A nanobody against a Pcc1-like KEOPS subunit

The target is a Pcc1-like subunit from an unclassified member of the Halobacteriales, possibly just one domain of that protein. It belongs to KEOPS, a complex involved in tRNA modification.

Target sequence: MMILHKTRGDQHATERTFRVRTAIRVPRNDGSELLADATRRVETTEGVDSAEVVELHGVDPGLSATTVRLEIRVDAKLEVAVLERRLADAPGVETVGNVERE

The site on the target comprises a loop (R28 and G31 to E33), two helical leucines (L34 and L35), and strand residues between V53 and R69, with a loop at G62 and L63.

The binder is a 122-residue nanobody, numbered sequentially rather than by an antibody scheme.

Starting sequence: QVQLQESGGGSVQAGGSLTLSCAASGYNKNIVASGWFRQAPGKENEGVAAIKYDTGKTTYADSVKGRFTISRDNAKDTVYLRMNSLKPEDTAIYYCASWLLSADIQEFNKYWGQGTQVTVSS

Predicted structure:
Amino acid sequence: MMILHKTRGDQHATERTFRVRTAIRVPRNDGSELLADATRRVETTEGVDSAEVVELHGVDPGLSATTVRLEIRVDAKLEVAVLERRLADAPGVETVGNVERE
Amino acid sequence: QVQLQESGGGSVQAGGSLTLSCAASGYNKNIVASGWFRQAPGKENEGVAAIKYDTGKTTYADSVKGRFTISRDNAKDTVYLRMNSLKPEDTAIYYCASWLLSADIQEFNKYWGQGTQVTVSS
Repeated sequence: MMILHKTRGDQHATERTFRVRTAIRVPRNDGSELLADATRRVETTEGVDSAEVVELHGVDPGLSATTVRLEIRVDAKLEVAVLERRLADAPGVETVGNVERE
Repeated sequence: QVQLQESGGGSVQAGGSLTLSCAASGYNKNIVASGWFRQAPGKENEGVAAIKYDTGKTTYADSVKGRFTISRDNAKDTVYLRMNSLKPEDTAIYYCASWLLSADIQEFNKYWGQGTQVTVSS
């Protein structure tokens, strides 16, 4: 049915700011860089320009990894659906929800 | 800073029991979870059990389920690991760990005790 994704070539695409609720699993972490590691996983997602933790909703320590539930402000030149899909595919990201444009 | 001190280690024959204690001192009001890890000679550090303070939820490594129990007393300063049906394979240095989340925070930190030896002989 659909259709190859077109490559984005529009250098005039508008930077948008999003609020994202996400749960991110960070393996074998001593804790001192947990939020930074989680943020980096979002920041390195294709098309994301920057990410900043706005709120920590919870922490689920485990024996092999710690999962953090975060609200993150994300700046990107992406449509919501694209951002949501790419974040969901990022390493360690377990859930992506409530992606809302600010 | 929080300081963690393990106690209760020792030698026991297979099938025996031990209870380890982990006492927290210093500034400890931000502890959100605690756990036990172990390291046998020549092996990597292994998570054994953890308890979340807000819910009381516990998790266990498969190798110890049904034999070990993690618990916390009402004062919230001490965490225990009751170890039953001990096997020679449980021989290791056991470390207490606590996860602290500071209230206004950019930091989530894991602190370790110095360890206590458990030796299980056949």

Every structure here is a prediction, and every statement about binding is inferred from those structures, not measured. Each mutant is made from the working design, the best nanobody so far, and compared with it. At the outset, the nanobody has no reliably modelled position on the target.

1. K52W, in CDR2, is predicted to diminish binding. A flexible, positive side chain gives way to a bulky aromatic one. Neither version docks convincingly, so no contact can explain the decline. The lysine stays.

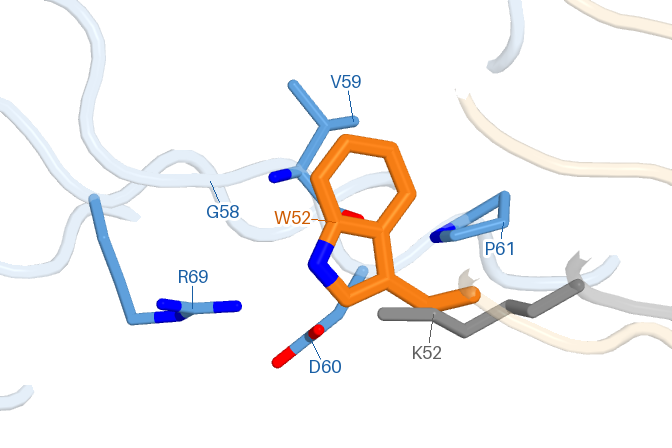
K52W near target G58, V59, D60, P61 and R69, with the old side chain gray, the new one orange and target residues blue. Throughout, dashed lines are the polar contacts of just the one model drawn; some don't hold up in repeat predictions, and the text doesn't count them.

2. With E107D, in CDR3, predicted affinity is essentially unchanged. The side chain keeps its negative charge and loses one methylene group. The nanobody's placement remains uncertain, and the mutation is not kept.

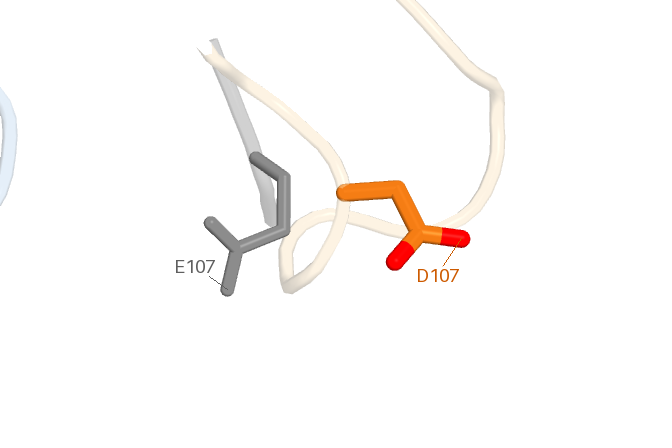
E107D, with the old binder laid onto the new pose and no target residue near enough to draw.

3. F108T, also in CDR3, leaves predicted binding about level. Trading a phenyl ring for a small polar group is a substantial change, but without a dependable pose it says little about what this position needs. F108 is retained.

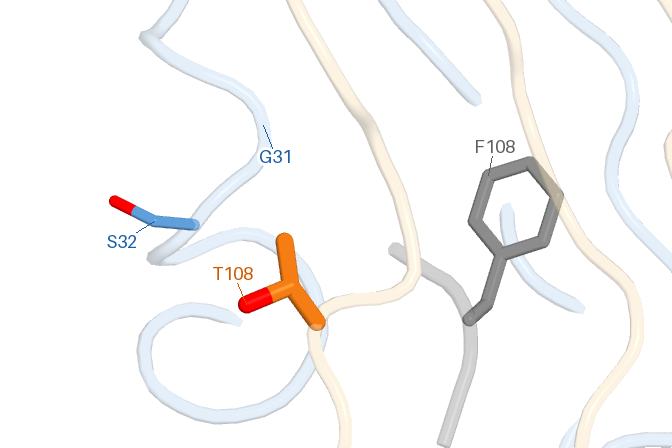
F108T near target G31 and S32, with the old binder laid onto the new pose.

4. I105V makes no appreciable difference to predicted affinity. This CDR3 residue stays branched and hydrophobic while shedding one carbon. There is still no trustworthy interface to interpret, and the starting sequence remains the working design.

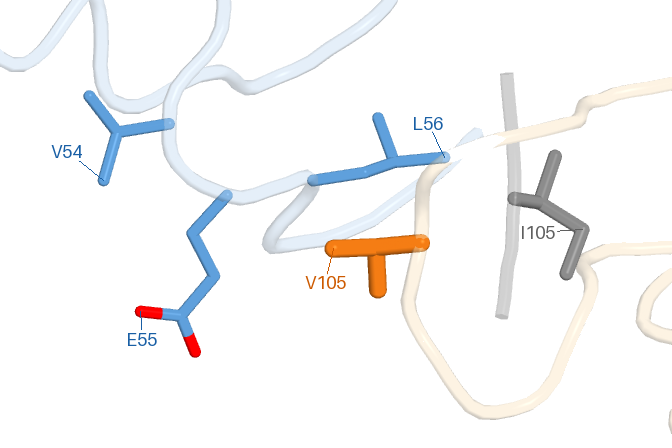
I105V beside target V54, E55 and L56.

5. K52S in CDR2 and K110M in CDR3 together are predicted to boost binding. A defined pose emerges, in which binder S52 hydrogen-bonds to target D60 and to the backbone of target V59, while binder M110 grazes target G31. A short hydroxyl side chain may let CDR2 approach the strand more closely than lysine or tryptophan allows, although the two mutations cannot be credited separately. Both enter the working design.

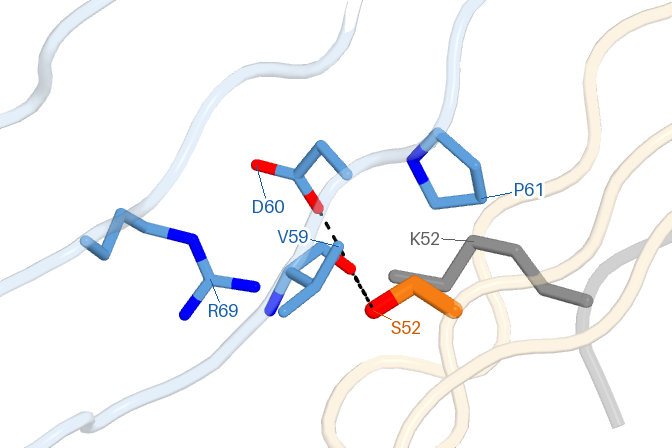
K52S with target V59, D60, P61 and R69.

6. For N109Y, in CDR3, predicted affinity falls. The asparagine lightly brushes target G31 and S32, whereas the tyrosine finds no consistent partner. The ring apparently has nothing to rest on in this pose, though such faint contacts are a thin explanation for the loss. N109 stays.

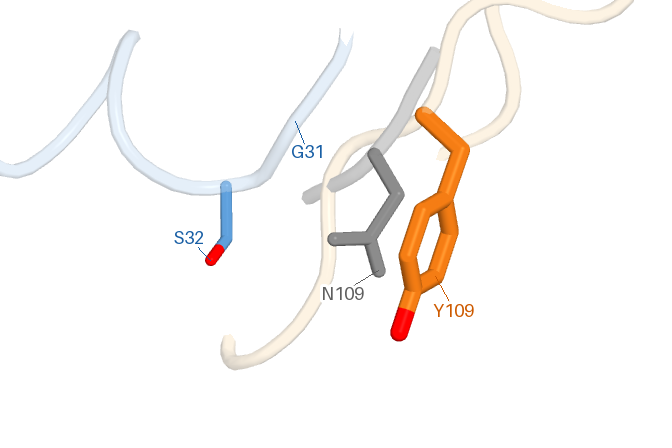
N109Y next to target G31 and S32.

7. V32P, in CDR1, gives a better predicted binder. Both valine and proline lie against target V59, so the differences appear elsewhere. Binder S52 now rests on target P61, and binder W99 both packs against and hydrogen-bonds to target T66. Binder D54 also loses its close approach to the similarly negative target D60. Proline restricts the backbone, and may thereby seat the neighboring loops better. It is carried forward.

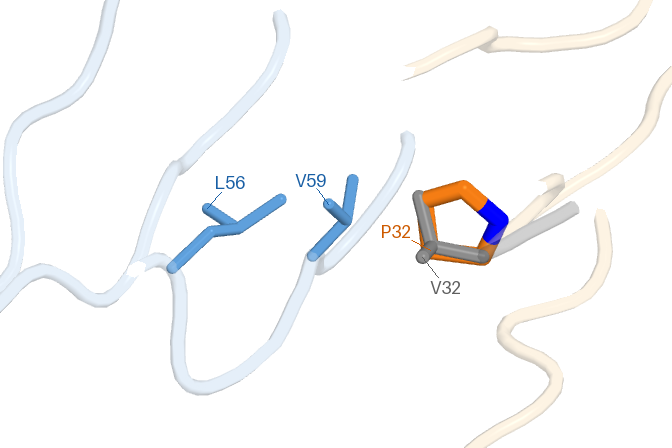
V32P with target L56 and V59.

8. Predicted binding is weaker with M110Q. In the working design, the methionine now lies against target R28, but glutamine holds no lasting contact. Arginine has a hydrocarbon stem beneath its charged tip, which plausibly suits methionine better than a polar amide. Binder S52 also leaves target P61, and one pairing of like charges replaces another: binder D54 nears target D60 as binder E107 withdraws from target E33. The methionine is kept.

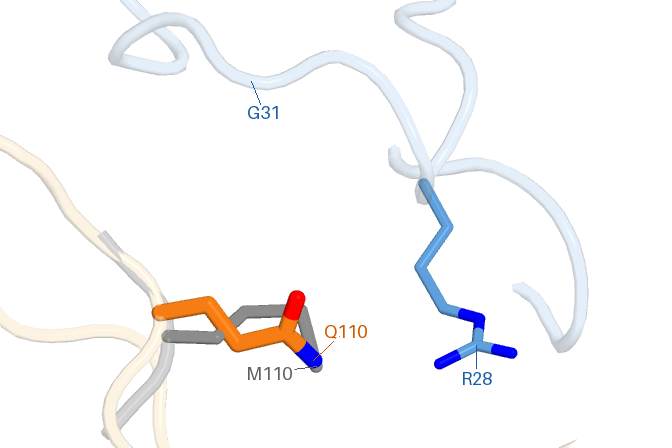
M110Q near target R28 and G31.

9. Combining Q106E with M110Q, both in CDR3, is predicted to weaken binding. Binder residue 106 only skims target E33, whether it is glutamine or glutamate. The contact with target R28 vanishes again, and the same shifts occur elsewhere as with M110Q alone. That mutation could account for the decline, so the added negative charge shows no clear effect of its own. Neither is adopted.

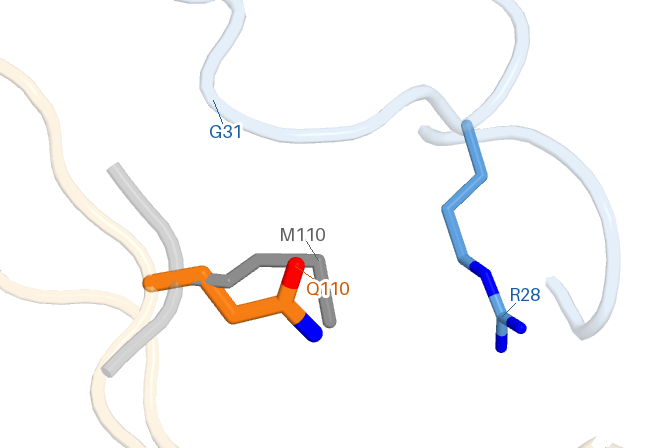
M110Q in the double mutant, with target R28 and G31.

10. With A33S in CDR1 and L101G in CDR3, predicted affinity falls sharply. In the working design, binder A33 nestles against target V59 and P61, and binder L101 against target L56. The mutant can no longer be placed with confidence. Serine brings a hydroxyl to a nonpolar contact, while glycine removes a hydrophobic side chain and loosens the loop. Either could be responsible, and both are discarded.

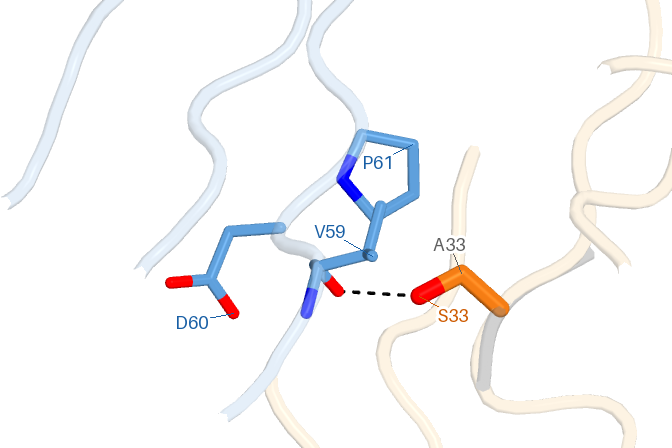
A33S beside target V59, D60 and P61.

11. F108L is predicted to strengthen binding greatly. The phenylalanine contacts target L34, L35, L56, V59 and V68, and its backbone hydrogen-bonds to that of L34. Leucine keeps this bond and the packing on L34, L35 and V59, and adds a backbone hydrogen bond to target E33. Binder W99 now reaches target V59, and binder E107 escapes the like charge of target E33, although binder D54 approaches target D60 and binder S52 slips off target P61.

Leucine touches fewer residues than the ring does, so the gain probably reflects fit: a smaller hydrophobic group may let CDR3 settle more snugly. L108 joins the working design.

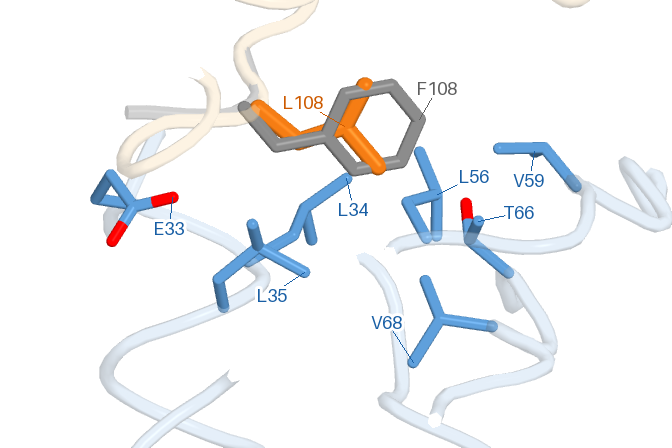
F108L among target E33, L34, L35, L56, V59, T66 and V68.

12. N109Y, made on this newer background, leaves predicted affinity about where it is. The asparagine now rests on target E33, while tyrosine makes only glancing contact with target S32 and E33. Binder E107 gains hydrogen bonds to the backbone of target L34 and L35, but comes near the charge of target E33, and binder L108 loses its bond to that residue. These changes may cancel. Compared with mutant 6, this shows that a mutation's effect depends on its context. N109 is retained.

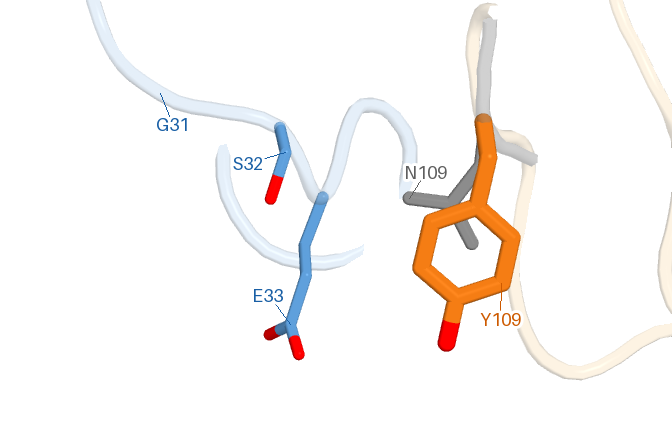
N109Y with target G31, S32 and E33.

13. E107S has no evident effect on predicted binding. Glutamate and serine both lie against target E33. Removing an acid beside another acid might seem helpful, but the two charges are not closely paired in the working design, so there may be little repulsion to relieve. E107 stays.

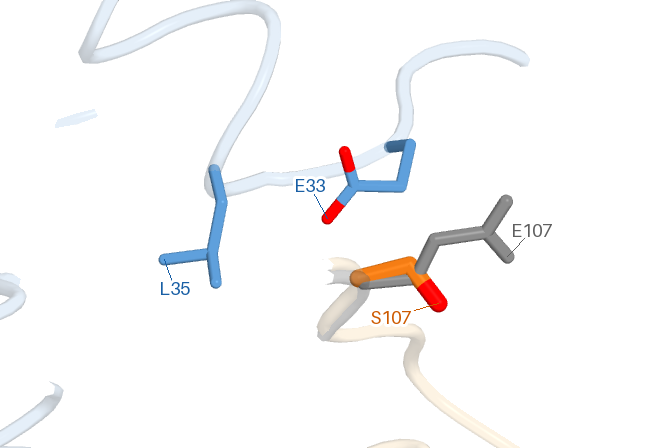
E107S near target E33 and L35.

14. Predicted affinity rises with P32Y in CDR1 and Q106L in CDR3. Where proline touches only target V59, tyrosine spreads across target L56, G58 and V59. Glycine has no side chain, which probably leaves room for a ring to lie on the strand. At binder position 106, fleeting contacts with target E33, L35 and V53 give way to leucine packing on V53. Both mutations extend nonpolar contact, but their shares of the gain are unknown. Both are carried forward.

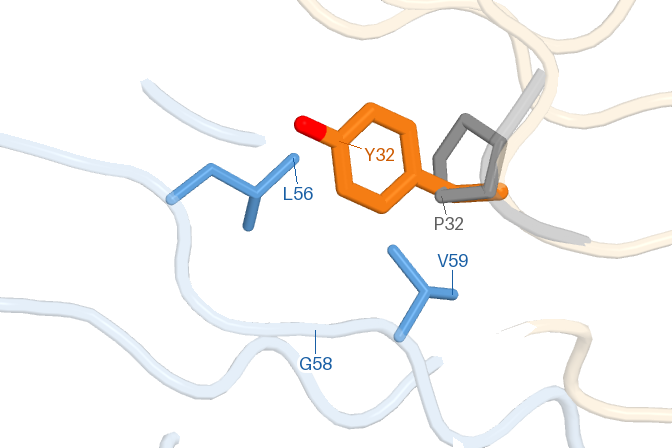
P32Y with target L56, G58 and V59.

15. T59L, in the binder's CDR2, is neither a better nor a poorer predicted binder. Threonine already leans on target L63, and leucine does the same without finding another partner. Extra hydrophobic bulk seems to add little here, so the threonine remains.

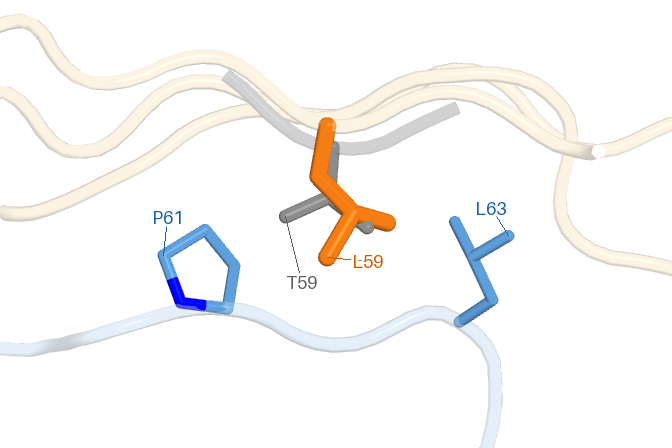
T59L beside target P61 and L63.

16. T59S in CDR2 with L108K in CDR3 makes a much poorer predicted binder. The serine preserves the contact with target L63. The lysine, however, merely brushes target S32, giving up both of leucine's backbone hydrogen bonds and its packing on target L34, L35, L56 and V59. Binder E107 and M110 lose hold of target E33 and R28. New contacts, from binder L101 to target L35 and V59 and from binder S52 to target D60, do not compensate. The cost of burying a charge among hydrophobic residues is the likeliest cause, though L108K is not tested alone. Neither mutation is kept.

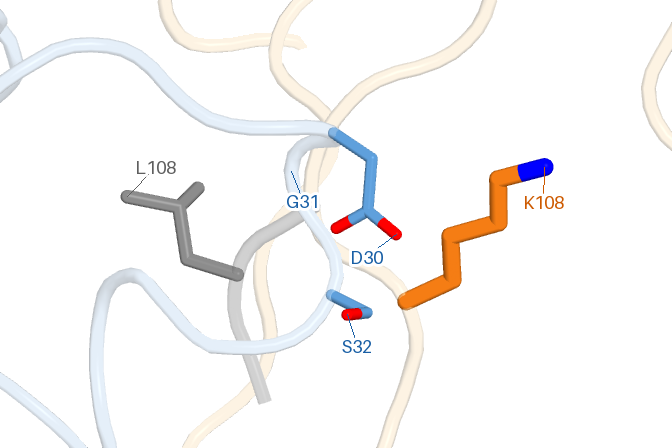
L108K near target D30, G31 and S32, with the old binder laid onto the new pose.

17. With I51T, in CDR2, predicted binding holds steady. Isoleucine and threonine are both at the very edge of contact with target P61, suggesting that this side chain contributes little to the interface. The working design is unchanged.

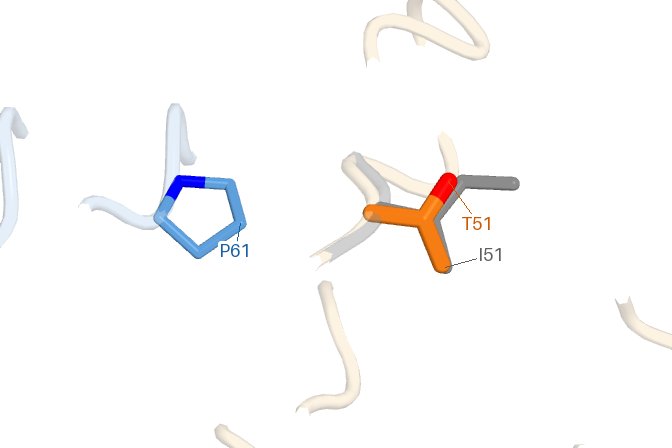
I51T next to target P61.

The best design overall is mutant 14, which differs from the start by V32Y, K52S, Q106L, F108L and K110M. It has a confidently modelled interface and far stronger predicted binding than the starting nanobody.

Final sequence: QVQLQESGGGSVQAGGSLTLSCAASGYNKNIYASGWFRQAPGKENEGVAAISYDTGKTTYADSVKGRFTISRDNAKDTVYLRMNSLKPEDTAIYYCASWLLSADILELNMYWGQGTQVTVSS

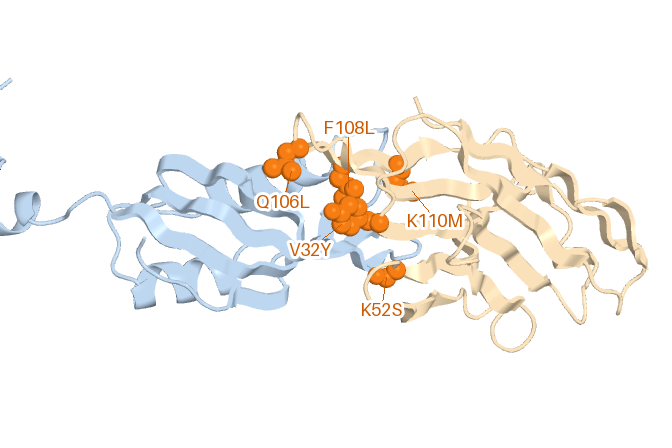
The whole final complex, with the target pale blue, the binder pale orange and side chains that differ from the start as orange spheres.

Against this target, the predictions favor well-fitted hydrophobic cover of L34, L35, V53, L56, V59 and P61. The clearest preference is at binder position 108, where leucine outperforms phenylalanine and its backbone bonds to target E33 and L34. Around it, binder Y32, A33, W99, L101 and L106 supply aromatic or aliphatic surface, and W99 also hydrogen-bonds to target T66. Of these, Y32 and L106 are supported only as a pair, as are A33 and L101, and W99 is never varied.

At the margins, the models favor a small hydroxyl at binder position 52 to meet the backbone of target V59, and methionine over glutamine at 110 to lie against target R28. Framework residues F37 and N45 of the binder also engage that arginine. Binder D54 forms a salt bridge with target R69, despite sitting near target D60. Binder positions 51, 59 and 107 tolerate the single substitutions tried.

The predictions argue against a bulky residue at binder position 52, and tyrosine at 109 brings no benefit. Above all, they disfavor putting charge into the hydrophobic center or stripping away its nonpolar contacts: the two steepest losses come from double mutants that do one or both.